# Nanobody design against an archaeal probable thymidylate kinase

Target, a probable thymidylate kinase from Archaea: MLIAVEGIDGSGKTTIVRFLVEELKKRGYDVVAFKEPTDSEYGKKIRQILKERKISPEEELKLFIKDREFNVRNNILPALKSGKVVIMDRYYYSTIAYQGALGLDIGKIKTLNEQFPKPDLVIILDVSPETALKRIKAKRKPDRFEDLEYLRKVRNIFLSLKNNIVVIDAERDIEEVKRDVLKVVLEHLEKSFKRSGGM

Starting nanobody (both chains are numbered sequentially): EVQLVESGGGLVQAGESLRLSCAASGSTVSDNLVGWYRQPPGKQREGVAAIGIFGLTNYAESVKGRFAISKANAKNTVYLQMNSLRPEDTAVYYCKVITVERDYWGQGTQVTVSS

This is the structural model for those sequences.
Amino acid sequence: MLIAVEGIDGSGKTTIVRFLVEELKKRGYDVVAFKEPTDSEYGKKIRQILKERKISPEEELKLFIKDREFNVRNNILPALKSGKVVIMDRYYYSTIAYQGALGLDIGKIKTLNEQFPKPDLVIILDVSPETALKRIKAKRKPDRFEDLEYLRKVRNIFLSLKNNIVVIDAERDIEEVKRDVLKVVLEHLEKSFKRSGGM
Amino acid sequence: EVQLVESGGGLVQAGESLRLSCAASGSTVSDNLVGWYRQPPGKQREGVAAIGIFGLTNYAESVKGRFAISKANAKNTVYLQMNSLRPEDTAVYYCKVITVERDYWGQGTQVTVSS
Repeated sequence: MLIAVEGIDGSGKTTIVRFLVEELKKRGYDVVAFKEPTDSEYGKKIRQILKERKISPEEELKLFIKDREFNVRNNILPALKSGKVVIMDRYYYSTIAYQGALGLDIGKIKTLNEQFPKPDLVIILDVSPETALKRIKAKRKPDRFEDLEYLRKVRNIFLSLKNNIVVIDAERDIEEVKRDVLKVVLEHLEKSFKRSGGM
Repeated sequence: EVQLVESGGGLVQAGESLRLSCAASGSTVSDNLVGWYRQPPGKQREGVAAIGIFGLTNYAESVKGRFAISKANAKNTVYLQMNSLRPEDTAVYYCKVITVERDYWGQGTQVTVSS
């Protein structure tokens, strides 16, 4: 089972991923979480570039693809093959949304990511850009690419995505969001066990 | 500009093997996603296999366990080993280099599998 948690910066992804891991472990699931960008040389370079933006969107996209191949080969596939529930804090849906918002061809970005395992479930934590920036400013200084116009484009692309996607209103109180996310995840896990292990 | 040349096609009997090669210009195989596609008679082109920058492989369900994609970065060449061939594998096989900017296609090589 592969689950991706997506959304614009400030949507609460990390908090929700930590909550899911804790709750699924309590319920006896063998669960692991990974975050993209990773700690690979490519992931480190991506994080540096987000502060400075000194390369083209195409070069940035290539770094995301390299980082993701590293993650799939070394982390995601081994965990899936061992029967673990894998939860991603960002996956290729972030690349579609963020690099698509920079003007890159979304169809091309999707094609480049077809080589990677498709999630059984994608959760989009939806917030307005205004709320996202308010939450970011309460914790840290926004980077130069976290602005309302750009985040609005990113959000709109996330909301345009289809197939295996559940959009959850993350404007609400965090405990309501946690409850709804957990419900959706448990429903999908229950369906998976029925298909693989019987009724 | 990227130039791709496929070779290794031909006529074989069902159950036999073929190995296709795709020679690319420059260093394009080491730095990009590369795939094999095929167009069966009267049908649309379909994906067969792909190999990522670091060697991550993917296969169409119809060829899993029979076909193997590989590459030699030093030779800038991608291979498709096709085992246990079936008449339904008859197609023109194309090499494709998939870059972040655009795709490059080879001219194709015919594979015909007789019963």

All structures and effects on binding described here came from computation and an interface score, with no experimental measurement.

## The CDR loops and the target's helices

Round 1 mutated binder Phe54 to Trp and Leu56 to Phe, both in CDR2. Phe54 lay against target Tyr42, Lys66, Glu69 and Arg73, and Leu56 against target Glu69, Val72, Arg73 and Phe116. Predicted binding was far weaker. No reliable pose emerged, perhaps because two enlarged side chains crowded the same patch.

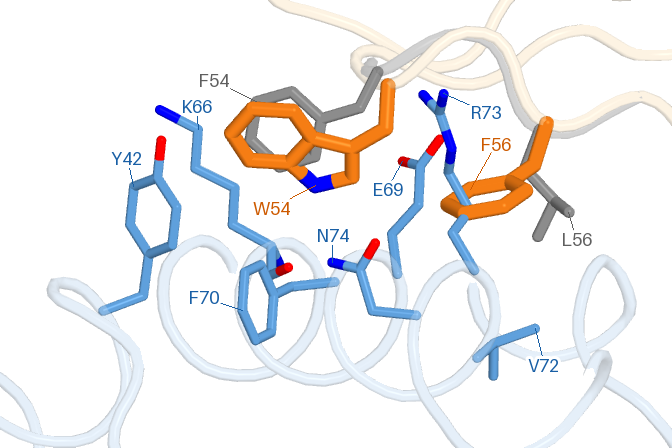
Phe54 to Trp and Leu56 to Phe, overlaid on the earlier pose near target Tyr42, Glu69 and Arg73, with old side chains gray, new ones orange and target residues blue. Each close-up shows one of several predicted models, with close polar atoms joined by dashes; the text goes by what most predictions agree on, which may be fewer bonds.

Round 2 changed binder Asp31 to Glu and Phe54 to Tyr. Asp31, in CDR1, formed salt bridges with target Lys62 and Lys66, beside the Phe54 patch. The variant was far inferior by the score. It could not be placed with confidence, so the longer acid and the added hydroxyl both remained suspects.

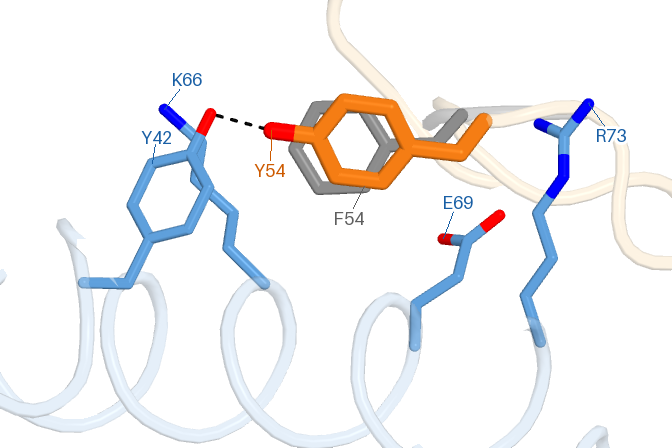
Phe54 to Tyr, with target Tyr42, Lys66, Glu69 and Arg73.

In round 3, binder Ile98 to Val accompanied Thr99 to Ser. In CDR3, Ile98 rested on target Leu112, and the Thr99 backbone hydrogen-bonded to target Lys108. The pair was predicted to be severely damaging. Each mutation removed a methyl group, but without a dependable pose the cause was unclear.

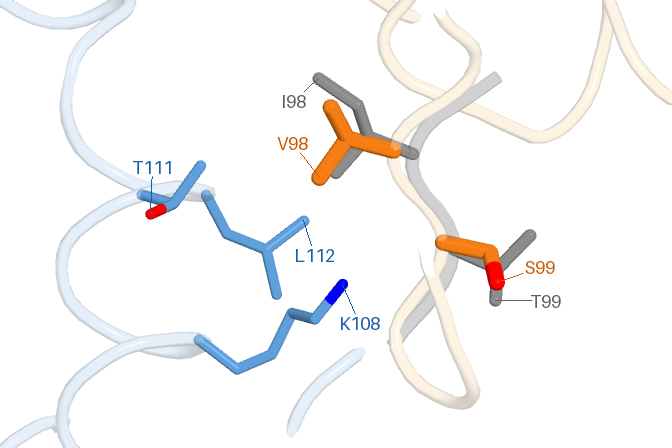
Ile98 to Val and Thr99 to Ser, with target Lys108, Thr111 and Leu112.

Round 4 mutated binder Gly55 to Ala and Leu56 to Lys. Both old residues hydrogen-bonded through their backbones to target Glu69, and Leu56 also covered target Val72 and Phe116. Predicted binding was essentially unchanged, and the starting design remained the running best. Ala55 made no lasting contact, while Lys56 lay along target Gln115 and hydrogen-bonded to the backbone of target Glu114 and Phe116. These new contacts may have offset the lost ones.

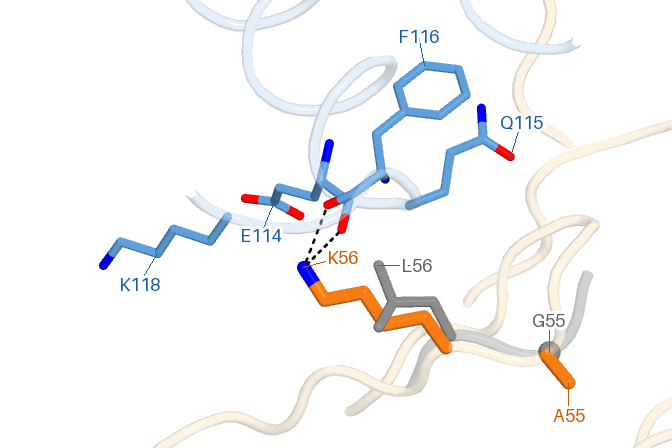
Gly55 to Ala and Leu56 to Lys, overlaid in the new pose, with target Glu114, Gln115 and Phe116.

Round 5 combined binder Ile98 to Leu with Arg102 to Pro. Ile98 touched target Leu112, whereas Arg102 only grazed target Lys108. The variant underperformed badly in silico and yielded no trustworthy pose. Proline restricts the backbone and might have distorted CDR3, although the altered branching at position 98 could also have mattered.

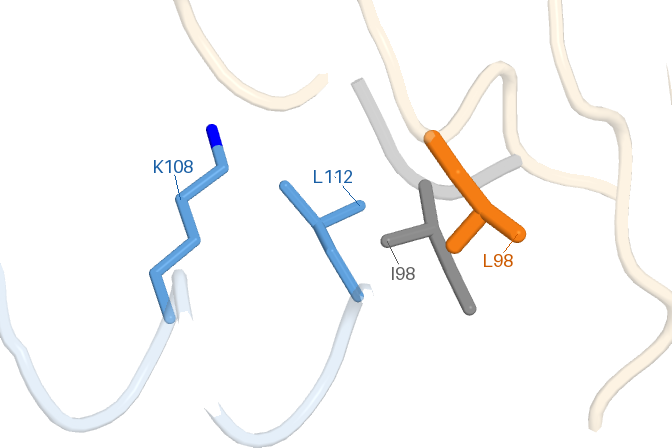
Ile98 to Leu, with target Lys108 and Leu112.

Round 6 changed binder Gly52 to Tyr and Ile98 to Met. Gly52 only brushed target Glu69 and Gln115, and Ile98 sat on target Leu112. The mutations were predicted to be tolerated, without displacing the running best. Tyr52 met target Ile65, Glu69, Gln115 and Phe116 and hydrogen-bonded to the backbone of target Leu112 and Gln115. Met98 made only faint contact, and binder Leu33 left target Gln115, so gains and losses may have cancelled.

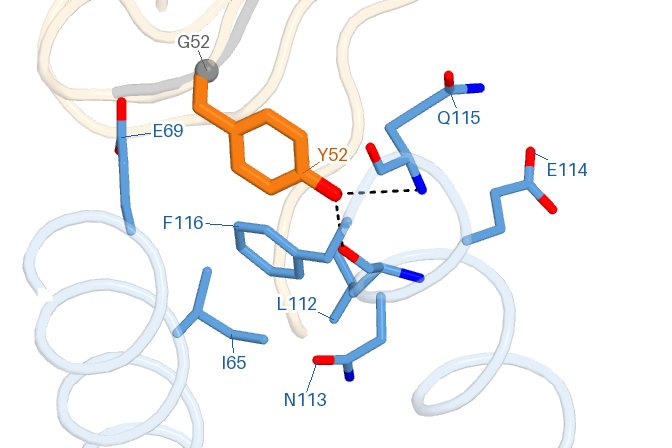
Gly52 to Tyr, with target Ile65, Glu69, Leu112, Gln115 and Phe116.

Round 7 paired binder Phe54 to Trp with Leu56 to His, replacing residues that both leaned on target Glu69 and Arg73. Predicted binding was sharply reduced, and no credible pose was found. Trp54 was shared with round 1, but so was a ring at position 56, leaving the cause unresolved.

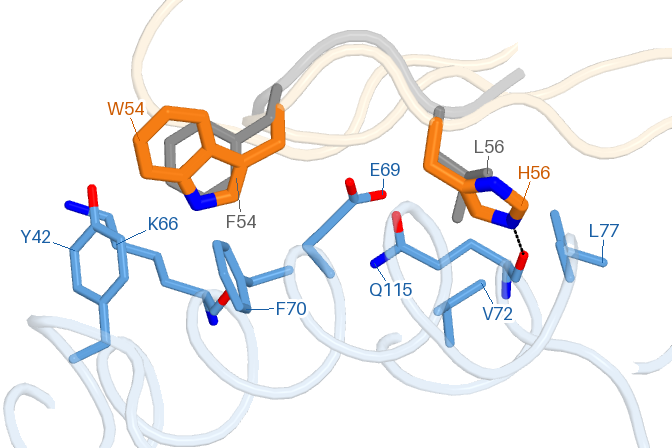
Phe54 to Trp and Leu56 to His, with target Lys66, Glu69, Val72 and Leu77.

## The flanks of the interface

Round 8 mutated binder Ile53 to Arg and Val100 to Tyr. Ile53 lay on target Lys66, with a backbone hydrogen bond to target Glu69, and Val100 nestled among target Glu58, Leu61, Lys62 and Leu112. The result was inferior by the score. In a shifted pose, Arg53 formed a salt bridge with target Glu69 but approached the like-charged target Arg73. Tyr100 met target Lys62, Ile65 and Glu69, giving up both leucines. Charge repulsion and lost nonpolar packing were each plausible costs.

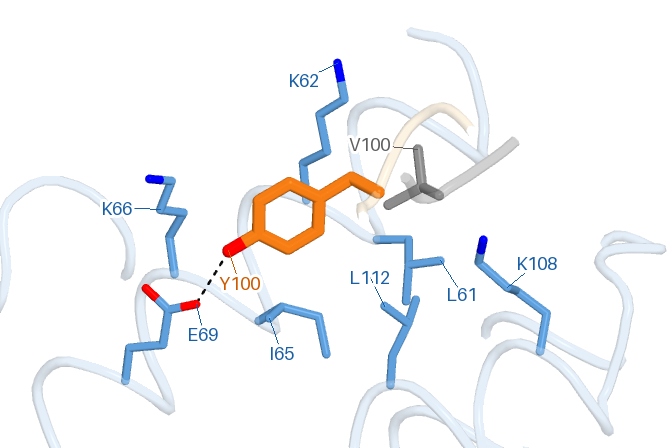
Val100 to Tyr, with target Leu61, Lys62, Ile65, Glu69 and Leu112.

Round 9 changed binder Asn32 to Glu and Asn58 to Tyr. Asn32 hardly reached target Lys62, while Asn58 lay against target Gln115 and hydrogen-bonded to its backbone. Predicted binding was weaker. The pose moved, Glu32 found no steady partner, and Tyr58 rested on target Glu114 and Lys118, possibly a poor exchange for the hydrogen bond.

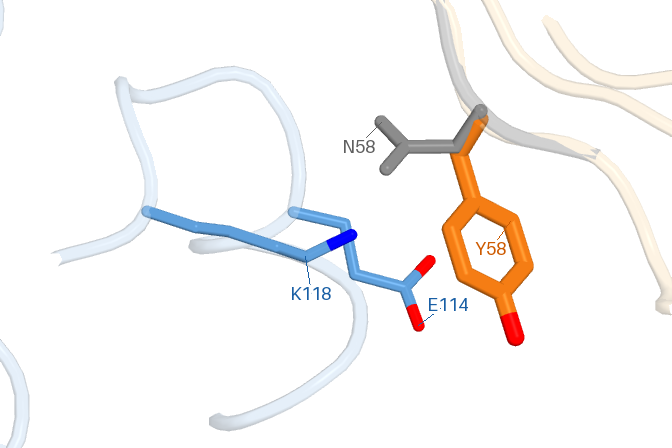
Asn58 to Tyr, overlaid in the new pose, with target Glu114 and Lys118.

In round 10, binder Gly52 to Asn joined Phe54 to Trp. Gly52 skimmed target Glu69 and Gln115, and Phe54 occupied its patch between target Tyr42 and Arg73. This variant fell far below the running best by the score and had no reliable pose. Trp54 had now fared poorly with three different partners, suggesting that its larger ring fitted badly.

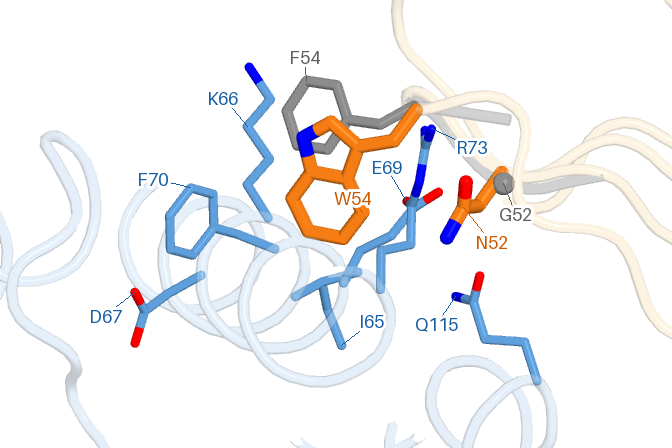
Gly52 to Asn and Phe54 to Trp, overlaid on the earlier pose, with target Lys66, Glu69, Arg73 and Gln115.

## CDR1, CDR2 and the target's Gln115 loop

Round 11 mutated binder Leu33 to Tyr and Leu56 to Val. Leu33 touched target Gln115, and Leu56 contacted target Glu69, Val72, Arg73 and Phe116. Predicted binding was improved, and the variant became the running best. Tyr33 spread across target Thr111, Leu112 and Gln115, while Val56 touched Gln115. The pose shifted, taking binder Phe54 from target Tyr42 onto target Val72 and Leu77. Similar shifts had accompanied poorer outcomes in rounds 8 and 9, so broader packing by Tyr33 was a likelier explanation, though it was not isolated.

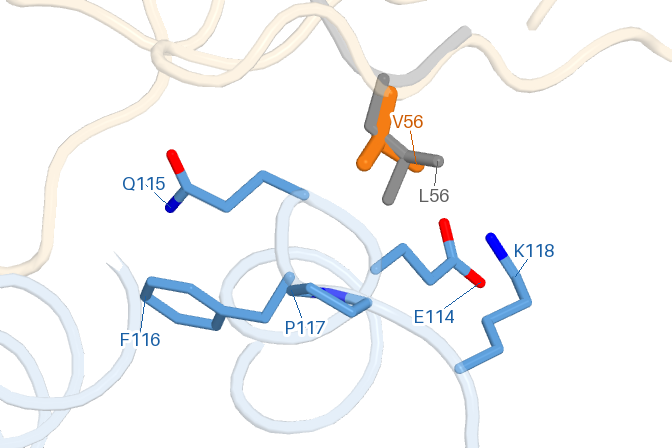
Leu56 to Val, overlaid in the new pose, with target Gln115, Phe116 and Pro117.

Round 12 changed binder Tyr33 to Phe and Phe54 to Tyr. Tyr33 covered target Thr111, Leu112 and Gln115, and Phe54 now lay on target Glu69, Val72, Arg73, Leu77 and Phe116. The exchange was predicted to be highly damaging, and no convincing pose resulted. A hydroxyl may have been useful at position 33, unwelcome in the partly nonpolar patch at 54, or both.

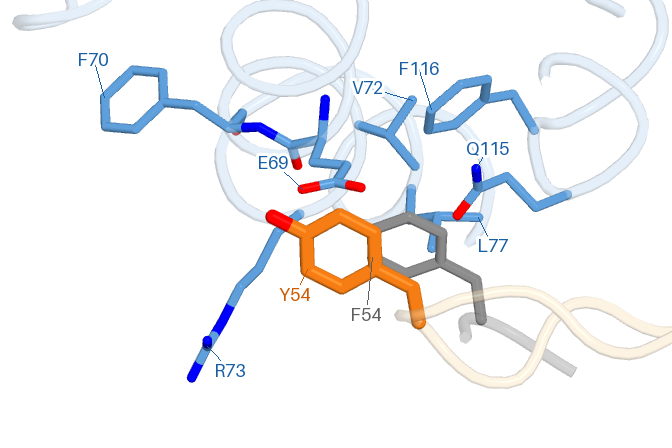
Phe54 to Tyr, with target Glu69, Val72, Arg73, Leu77 and Phe116.

Round 13 combined binder Val56 to Arg with Arg102 to Ser. Val56 touched target Gln115, and Arg102 had no persistent contact. The variant outperformed the running best in silico and replaced it. Arg56 kept the Gln115 contact and hydrogen-bonded to the backbone of target Glu114, while Ser102 just reached target Lys108. Binder Tyr33 also gained a hydrogen bond to the backbone of target Thr111. The new bonds may have helped, as may removing a positive charge near target Lys108.

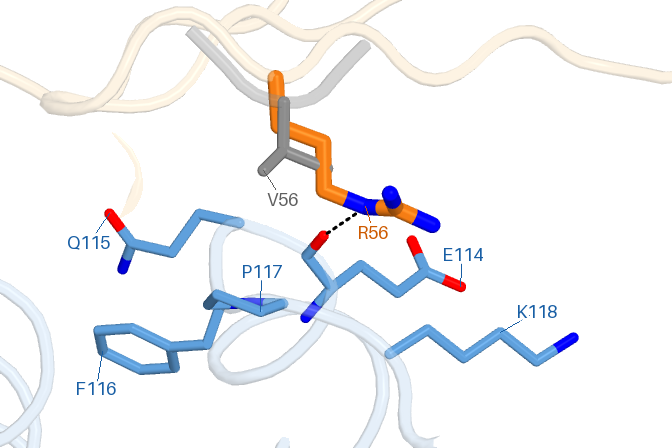
Val56 to Arg, with target Glu114, Gln115 and Phe116.

Round 14 mutated binder Val34 to Ile and Arg56 to Ile. Val34 had no steady target contact, while Arg56 engaged target Gln115 and the Glu114 backbone. Predicted binding was stronger, so both mutations entered the running best. Ile56 lay across target Gln115, Phe116 and Pro117, and this wider nonpolar contact may have outweighed the lost hydrogen bond. Ile34 also lacked a steady contact, so any contribution from it was presumably indirect.

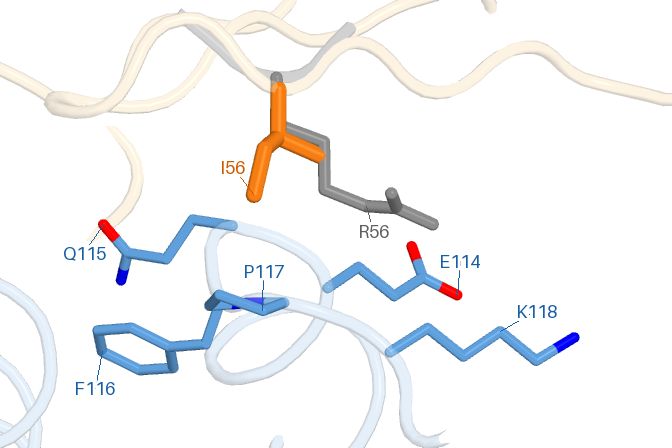
Arg56 to Ile, with target Glu114, Gln115, Phe116 and Pro117.

## CDR3, CDR1 and the surface around target Leu112

Round 15 changed binder Thr99 to Met and Val100 to Asn. Thr99 grazed target Lys108 and Leu112. Val100 sat among target Glu58, Leu61, Lys62 and Leu112, its backbone hydrogen-bonded to target Lys108. Predicted binding was greatly reduced. Met99 remained peripheral, Asn100 retained only target Lys62, and binder Tyr33 lost its bond to target Thr111. A polar amide probably suited the leucine-lined site poorly, echoing the packing lost with Tyr100.

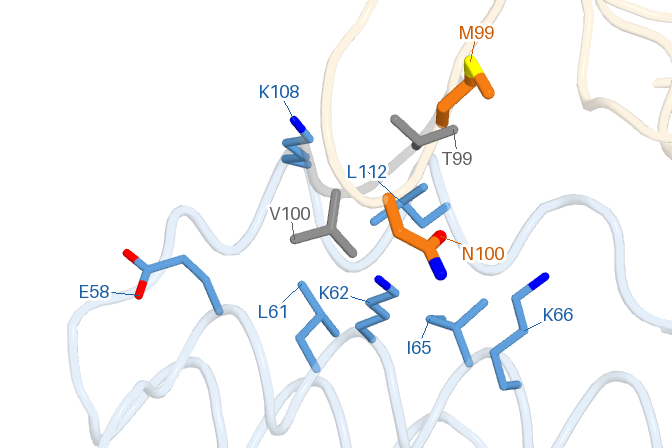
Thr99 to Met and Val100 to Asn, with target Glu58, Leu61, Lys62, Lys108 and Leu112.

Round 16 paired binder Tyr33 to Phe with Phe54 to Lys. Tyr33 hydrogen-bonded to the backbone of target Thr111, and Phe54 lay against target Val72, Arg73 and Leu77, among others. By the score, the variant was markedly inferior. No pose was dependable, but phenylalanine could not supply that hydrogen bond, and lysine might have been repelled by target Arg73.

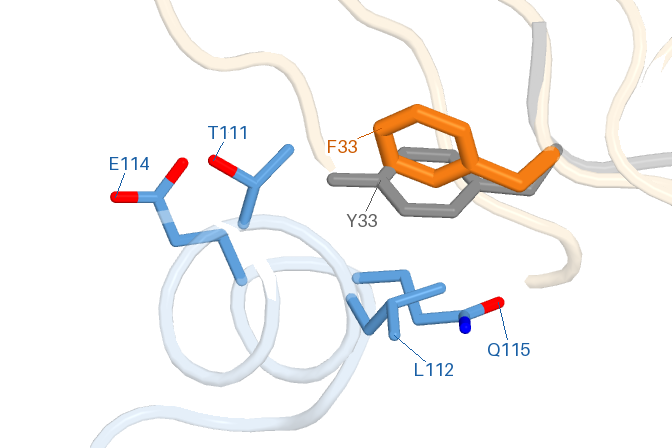
Tyr33 to Phe, overlaid on the earlier pose, with target Thr111, Leu112, Glu114 and Gln115.

Round 17 mutated binder Tyr33 to Phe and Ile56 to Val. Tyr33 engaged target Thr111, Leu112 and Gln115, and Ile56 spanned target Gln115 to Pro117. Predicted binding was much weaker. Phe33 touched target Leu112, Glu114 and Gln115 but lost Thr111, while Val56 kept only Gln115. Valine had served in an earlier running best, which cast more suspicion on the missing hydroxyl, although both losses could have counted.

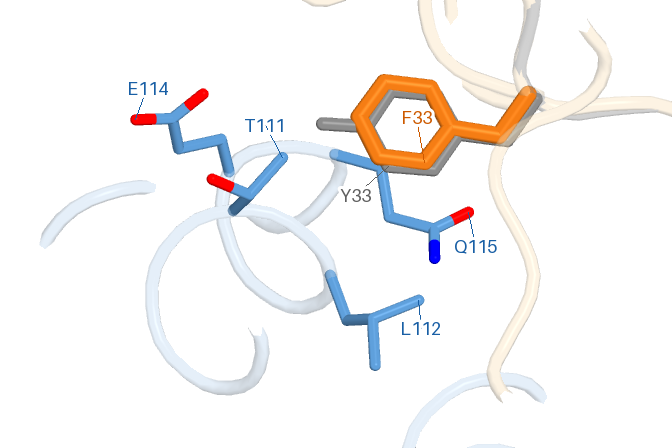
Tyr33 to Phe, with target Thr111, Leu112, Glu114 and Gln115.

Round 18 changed binder Tyr33 to Asn and Thr99 to Val. Tyr33 held its packing and hydrogen bond around target Thr111, while Thr99 lightly touched target Lys108 and Leu112. The variant underperformed in silico. Val99 stayed marginal, and Asn33 reached only target Gln115, probably being too short to replace tyrosine.

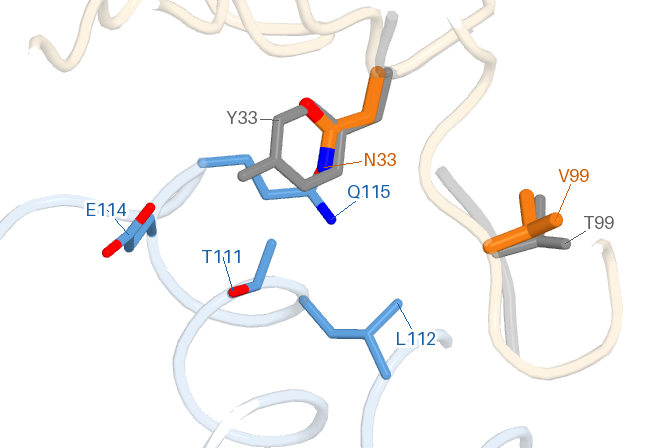
Tyr33 to Asn and Thr99 to Val, with target Thr111, Leu112 and Gln115.

## What the predictions favored

The overall best design came from round 14 and was far superior to the start by the score, with a confidently modelled interface. Its net mutations were Leu33 to Tyr, Val34 to Ile, Leu56 to Ile and Arg102 to Ser.

Final nanobody: EVQLVESGGGLVQAGESLRLSCAASGSTVSDNYIGWYRQPPGKQREGVAAIGIFGITNYAESVKGRFAISKANAKNTVYLQMNSLRPEDTAVYYCKVITVESDYWGQGTQVTVSS

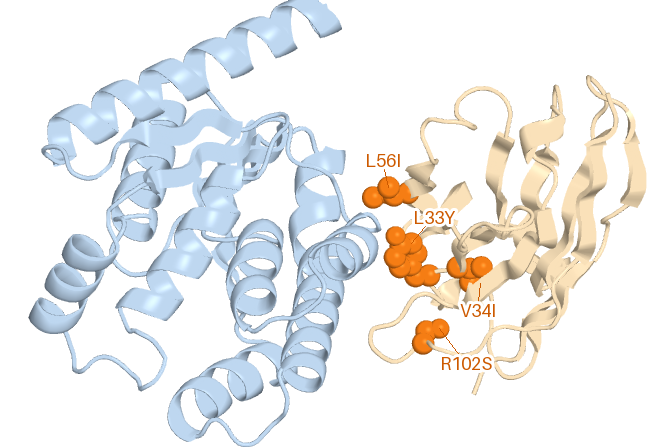
The final complex, with the target pale blue, the binder pale orange and side chains that differ from the start as orange spheres.

Because mutations always came in pairs, preferences at single positions remained inferences. The predictions favored tyrosine at binder position 33, offering a ring for target Leu112 and Gln115 and a hydroxyl for the Thr111 backbone. They favored phenylalanine at 54, against target Val72, Leu77 and Phe116, and a compact nonpolar valine at 100, between target Leu61 and Leu112. Position 56 accepted several chemistries, with isoleucine along target Gln115 to Pro117 in the best design. At the edges, binder Ile53 rested on target Glu69, binder Asn58 hydrogen-bonded to the backbone of target Glu114, and binder Glu101 formed a salt bridge with target Lys62.

The predictions argued against Trp, Tyr or Lys at binder position 54, Phe or Asn at 33, and bulky or polar replacements at 100. Overall, they favored well-fitted side chains on the target's nonpolar patches, supported by hydrogen bonds to its exposed backbone.